The target is the molecular chaperone TorD from Gordonibacter.

Target sequence: MVESAEYRCELEQKKSAYALLSSLFLTLPDEELVGSLQALAATPASGDVGMHEIERYARERQGQPVEETLAELARDRVHLMRGVNKNELRPPYESLYVSSPAQGTLGSLNRFYAESGCRMSDDVKDSPDQIGVEFAFMEHLLSEELAALDEGDADRAEEAARTRERFLSQHLGRWAYEYAKEMKAAAQTGFYRGIAVMIMEAA

Starting nanobody, numbered sequentially along the chain: QVQLVESGGGLVQAGDSLRLSCAASGRTEGIFLMGWFRQAPGKERERVASILLYNGGTDYADSVKGRFTISRDNAKRTLYLQMNTLKPEDTAVYYCAAIDLPKGVYWGQGTQVTVSS

Co-folded model of the target and the binder:
Amino acid sequence: MVESAEYRCELEQKKSAYALLSSLFLTLPDEELVGSLQALAATPASGDVGMHEIERYARERQGQPVEETLAELARDRVHLMRGVNKNELRPPYESLYVSSPAQGTLGSLNRFYAESGCRMSDDVKDSPDQIGVEFAFMEHLLSEELAALDEGDADRAEEAARTRERFLSQHLGRWAYEYAKEMKAAAQTGFYRGIAVMIMEAA
Amino acid sequence: QVQLVESGGGLVQAGDSLRLSCAASGRTEGIFLMGWFRQAPGKERERVASILLYNGGTDYADSVKGRFTISRDNAKRTLYLQMNTLKPEDTAVYYCAAIDLPKGVYWGQGTQVTVSS
């Protein structure tokens, strides 16, 4: 494997993207998220399209009580991710977006996770095919590849990279973009529209 | 549970250069944006420069464009601010900040930069 500064930089950027996305899909919005948005509102508009949407959302809510912003985010999250009521978006589970039988999809995902020695946190109770769990696995593989490169372990780095490429082709890459397109169209807040753009760029 | 420690501040003359460092420690995996802010006496804190970790995009206040450069050493988890052609109006306490969007904002304690005529 030929390592370059540019390649390493790309891995770090991808890892950061998947870490952010994983956290947002696996945890509920809370006061700390709103505090982060308030801090973000103090920064100038960036050129990044997804980030620009999030920054605008944050600026538009400056001076609004934290509880009001939190309630708005919570309602939009339910609309996009719960999938219980007729008018809610199809929730972000791979088995709902691919034509393969659900048991086969879940079995394949579990084999990927087991093969890589990946243990999900005891606090994670989501199905293996929830998009946030798939994002967490990508982050894990990128962390392993970066650690292996730091240690000079080319075989381990190559294995992590191959697994990442297979996982994208067999799982995450088959459906995440479609979900993000639907999410962008359905989102009620600029926050979740911006997150949808980030998924489209990462997938 | 992220700690940010700034260093590299000091007293310099107009026209000099200075490089600030911000070492990040703790659980840093969720940080998506890092930046430098500054606050002069009697003024509000203002953004100086920021970097998005997920794509490397940078942004600068107009007052420092072309003179200051933000960068990050990913291996060392260290954020830098290279400050060239310093002016007396750059005198301020400089703060490092990191935003973990779902978990909050972390601030360093600040480092004083003083630029004399």

Every structure here, and every verdict on whether binding rises, falls or holds steady, is computed rather than measured.

Please excuse the basic question, but what does G30T do to affinity for the target?

It is predicted to raise it. Glycine at this CDR1 position makes no lasting contact, while threonine rests against A19 on a target helix. That small added surface seems to outweigh two losses: the binder's N55 gives up a backbone hydrogen bond with target Q13, and its P102 leaves target L24. This mutant becomes the parent sequence, the basis for further changes.

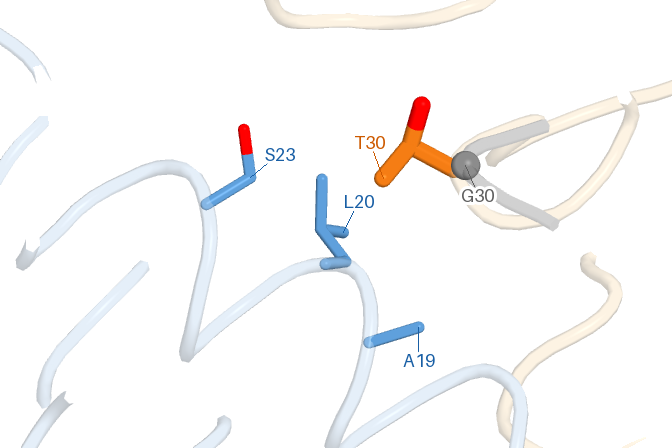
G30T beside target A19, L20 and S23, with the old side chain in gray, the new one in orange and target residues in blue. Throughout, dashed lines are the polar contacts of just the one model drawn; the text counts only contacts that most of the models share.

How would you rate T30W with G104N as a modification to binding?

Very harmful, by prediction. In the parent, T30 meets target A19, and G104 in CDR3 forms a backbone hydrogen bond with target S36. The mutant cannot be placed reliably on the target, so its contacts are unknown. Either larger side chain might crowd the interface. The parent sequence stays.

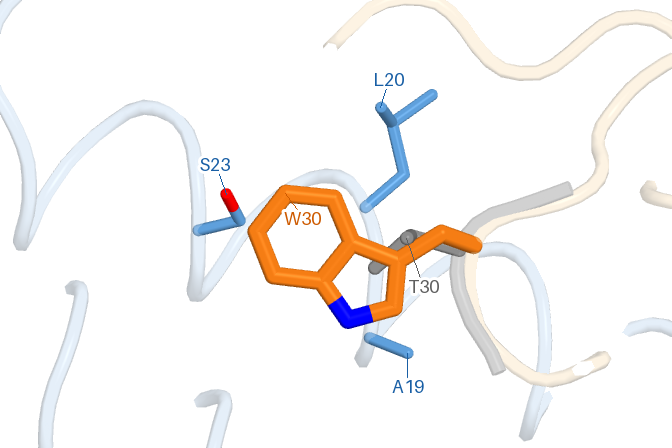
T30W with target A19, L20 and S23.

Should I expect L53H, D59I and I99N together to boost binding?

No, expect a steep decline. In CDR2, position 53 only grazes target Q13 and S16 with either side chain, and I59 gains contact with target P44 and S46. In CDR3, I99 lies across target S36, A39 and L40, whereas asparagine keeps only S36, to which it hydrogen bonds. Uncovering the nonpolar A39 and L40 is a plausible cost, though the replacements are not separated. None is kept.

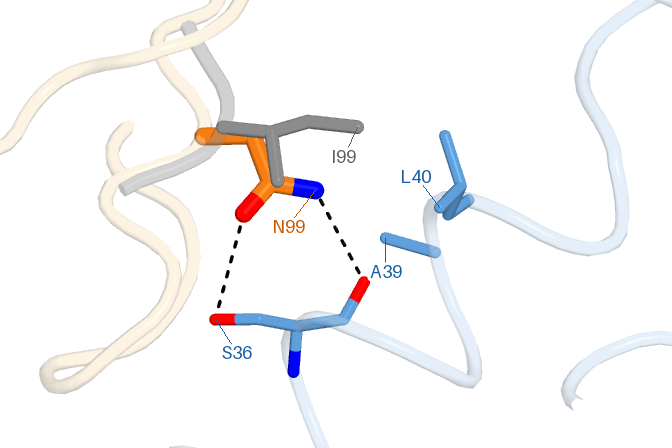
I99N with target S36, A39 and L40.

Do L52R, D100H and V105W render the binder less effective at binding the target?

Yes, far less effective in the model. L52 in CDR2 trades its contacts with target D48 and M51 for an arginine salt bridge to target E55. In CDR3, H100 preserves the backbone hydrogen bond with target S36, and W105 stays on target A39, adding a hydrogen bond to its backbone. The binder's K103 also pairs with target E32, but its L101 loses target L33 and F191, and its I99 loses A39. New polar bonds apparently fail to repay the lost nonpolar contact, and the parent stands.

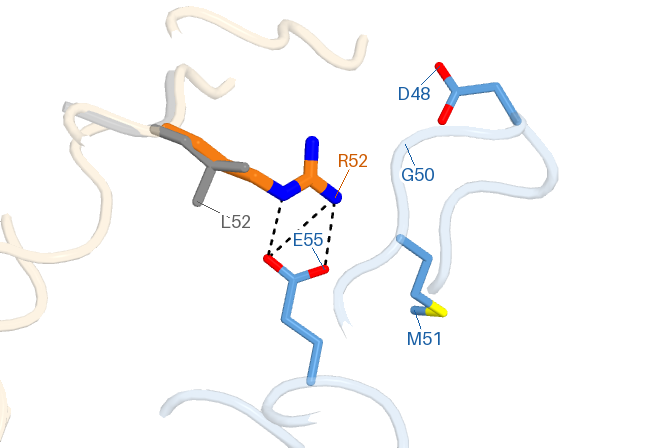
L52R with target D48, G50, M51 and E55.

Does the I99S, V105Y mutant hold on to the target more tightly?

Seemingly not; its predicted grip loosens. Serine is too short to maintain I99's contacts with target S36, A39 and L40, while tyrosine at 105 touches A39 just as valine does. A few contacts appear elsewhere, including binder L101 with target L37, yet the result again suggests that position 99 needs a sizeable nonpolar side chain. Both replacements are dropped.

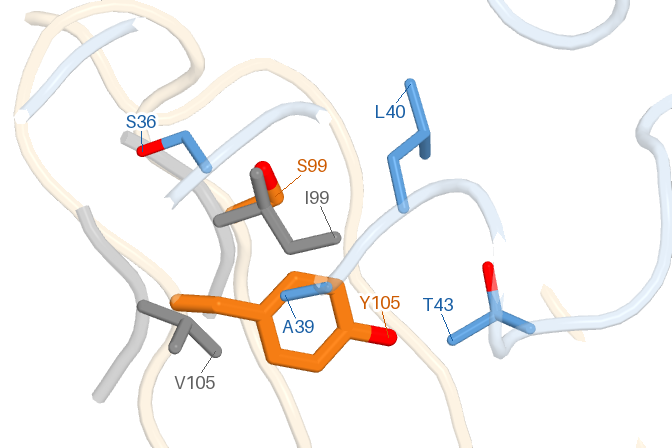
V105Y and I99S with target S36, A39, L40 and T43.

Would the F32W, L53T mutant be preferred over the parent sequence for engaging the target?

No; neither is predicted to bind appreciably better. Tryptophan at 32 in CDR1 keeps phenylalanine's contacts with target L20 and M51 and exchanges target M198 for target I54. Position 53 remains peripheral, and the binder's Y54 gains target L20. This hydrophobic patch seems to accept either aromatic ring. The parent is retained.

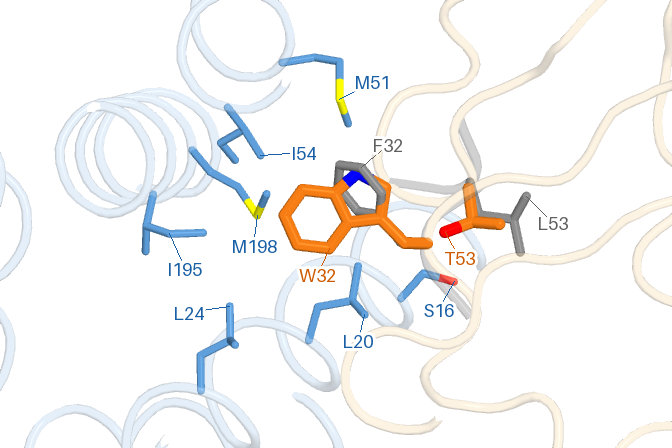
F32W and L53T with target residues including L20, M51, I54 and M198.

And what do T30D and P102G do to affinity?

They reduce it, according to the prediction. Aspartate loses threonine's contact with target A19, a nonpolar spot that offers a charge little. P102 in CDR3 only skims the target around L20, S23 and L33, and glycine merely brushes target E32 and S36. Although binder L101 gains target L24, the lost contact or a floppier loop could explain the decline. Neither replacement goes forward.

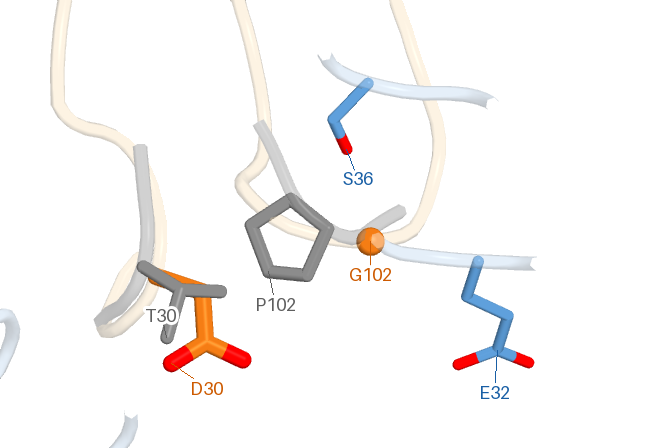
P102G and T30D, with the old binder laid onto the new pose and target E32 and S36 drawn.

How do L53P and G57K rate as a modification to binding?

Highly beneficial, the model suggests, though the contacts do little to explain it. Proline sits at the fringe of target Q13 and S16, as leucine does, and neither glycine nor lysine at 57 holds a steady contact in this comparison. The one gain is binder T30 reaching target L20. Adding a proline and removing a glycine might stiffen CDR2 in a useful shape, but that is conjecture. Both join the parent sequence.

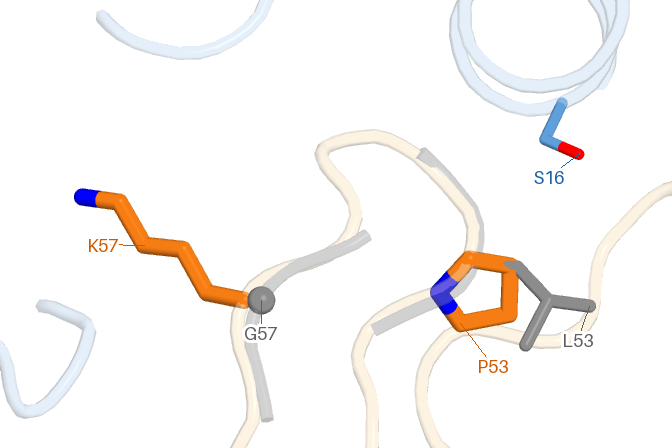
L53P and G57K with target S16.

Should I expect a boost in binding from E29S, D100T and G104D?

No, a sharp fall is predicted. In the parent, E29 in CDR1 has only glancing contact with the target, while D100 and G104 both use their backbones to hydrogen bond with target S36. The mutant yields no trustworthy complex. Disturbing the CDR3 loop around S36 is one possible cause, and the parent is unchanged.

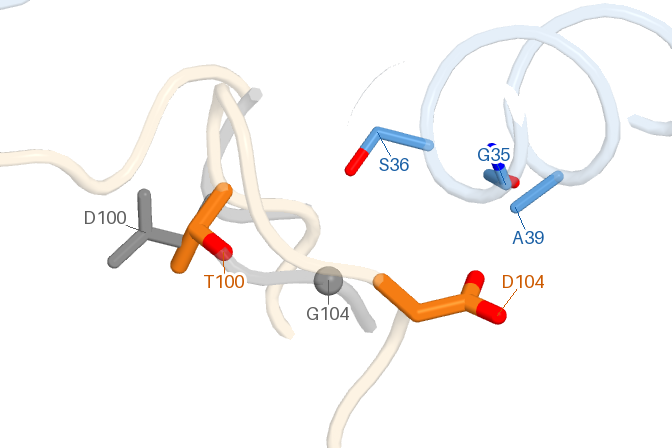
G104D and D100T with target G35, S36 and A39.

Do L33V, P102F and V105E make the binder less effective?

No, it is predicted to be more effective. Where P102 touches target L20, phenylalanine spreads over target S23, L24 and L33, a largely nonpolar surface suited to a broad ring. The binder's position 33 in CDR1 remains marginal, and E105 keeps valine's contact with target A39. Binder Y54 gains target L20 and M51, while binder L101 gives up target L33. F102 is the most visible improvement, but it is not tested alone. All three enter the parent sequence.

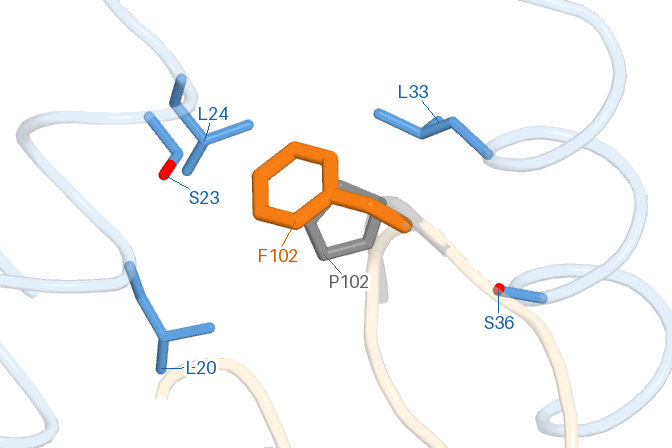
P102F with target L20, S23, L24, L33 and S36.

Does the F102L, E105R mutant grip the target more tightly?

Seemingly not; its modelled grip weakens greatly. Leucine only grazes target S23, L24 and L33, which phenylalanine covers. Arginine stays on target A39 and hydrogen bonds to its backbone, but reverses the charge at 105. The binder's Y54 also loses target L20. The result fits a need for the ring at 102, although the charge reversal may contribute. The parent keeps F102 and E105.

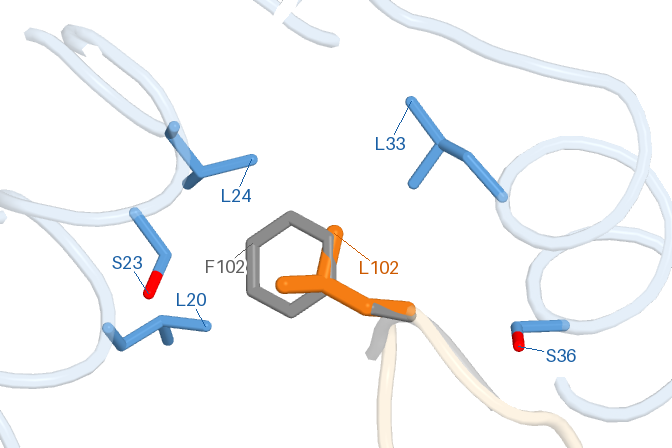
F102L with target L20, S23, L24, L33 and S36.

Would a mutant with F32Q, S50G and Y54F be preferred over the parent sequence?

No, the parent is predicted to bind much better. Glutamine at 32 keeps target L20 but loses target M51. Phenylalanine at 54 covers much the same surface as tyrosine, yet lacks the hydroxyl to hydrogen bond with target D48. Position 50 has no steady contact either way. Binder K57 gains a salt bridge with D48, while binder T30 and L101 both lose L20. Thinner hydrophobic cover and the missing hydrogen bond may both matter. The mutant is set aside.

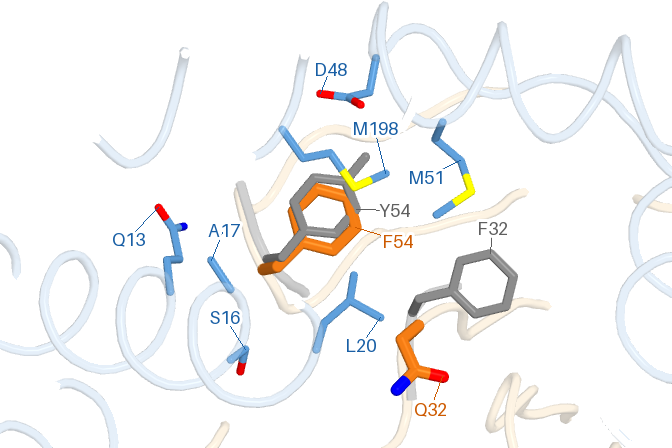
Y54F and F32Q with target residues including S16, A17, L20, D48 and M51.

What happens to affinity with D59T and G104D?

The predicted affinity drops a long way. Threonine at 59 touches target S46, as aspartate does. D104 retains the backbone hydrogen bond with target S36 and now presses against target G35. Meanwhile binder L52, K57 and L101 lose target S46, G47 and L20, respectively. A side chain at 104 may nudge the binder out of position: every mutant replacing this glycine fares much worse, though always alongside other changes. The parent stays.

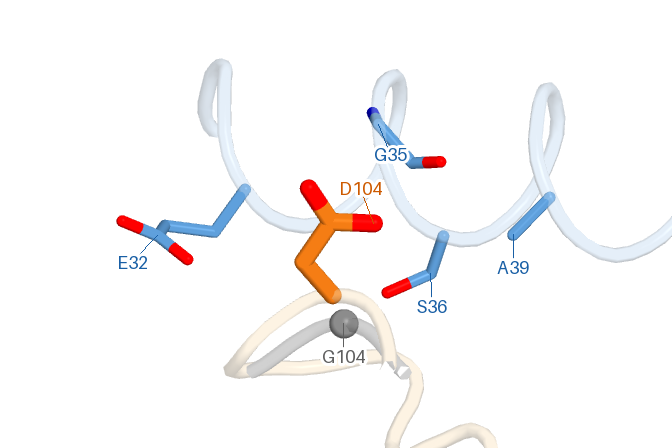
G104D with target E32, G35, S36 and A39.

How would you rate D100A for binding?

Harmful, most likely, going by the model. Alanine preserves the backbone hydrogen bond with target S36, so the damage appears indirect. Binder L101 loses its own backbone bond to S36, K103 loses its salt bridge with target E32, and T30 leaves target L20. New contacts with target L33 and T27 do not compensate. The aspartate side chain may help hold CDR3 in shape, and it remains in the parent.

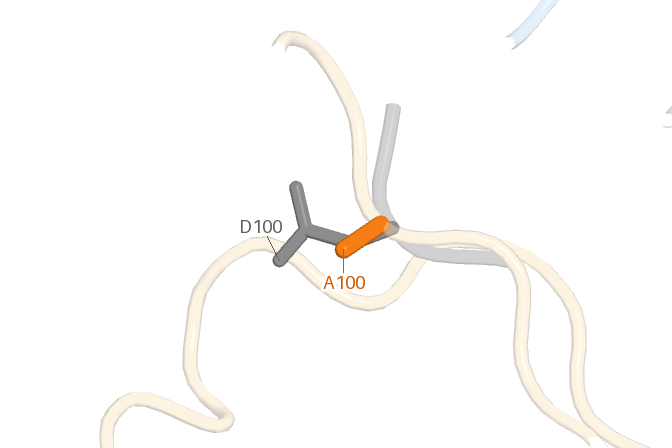
D100A, with no target residue near enough to be drawn.

Should I expect L52Y to boost binding?

No, expect essentially no change. Leucine lies against target S46, D48 and M51, whereas tyrosine meets target H52 and hydrogen bonds with target E55. Binder F32 shifts from target L20 and M51 to that same histidine. Gains and losses appear to cancel, so the parent keeps leucine.

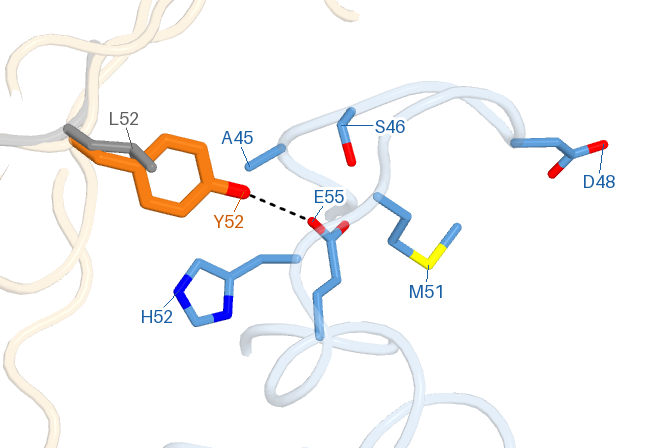
L52Y with target A45, S46, D48, M51, H52 and E55.

The best design overall carries G30T, L33V, L53P, G57K, P102F and V105E. It is predicted to bind far better than the starting nanobody, with a confidently modelled interface.

Final sequence: QVQLVESGGGLVQAGDSLRLSCAASGRTETIFVMGWFRQAPGKERERVASILPYNGKTDYADSVKGRFTISRDNAKRTLYLQMNTLKPEDTAVYYCAAIDLFKGEYWGQGTQVTVSS

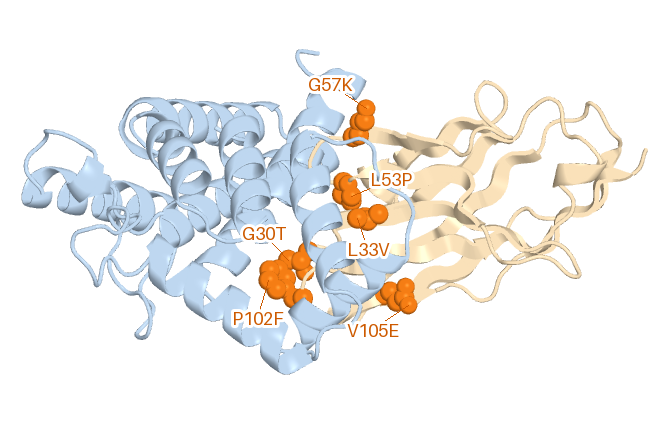
The whole final complex, with the target in pale blue, the binder in pale orange and side chains that differ from the start as orange spheres.

What, then, does this target want from a binder?

The predictions favor nonpolar cover of its helices. That means an aromatic at binder position 32 against target L20 and M51, isoleucine at 99 over target A39 and L40, leucine at 101 on target L20 and L24, and phenylalanine at 102 across target S23, L24 and L33. Threonine at 30 adds a small contact alongside.

They also favor a few well-placed polar links. Binder Y54 combines a broad ring contact with a hydrogen bond to target D48, which binder N55 also engages. The backbones of binder D100, L101 and G104 bond to target S36, and binder K103 pairs with target E32. P53 and K57 are favored as a pair, and position 52 accepts leucine or tyrosine.

The predictions discourage removing the D100 side chain. With less certainty, since these changes come in combinations, they also discourage polar residues at 32 or 99, bulk or negative charge at 30, a smaller side chain at 102, losing the Y54 hydroxyl and replacing G104. An extra salt bridge or hydrogen bond does not appear to make up for lost hydrophobic contact.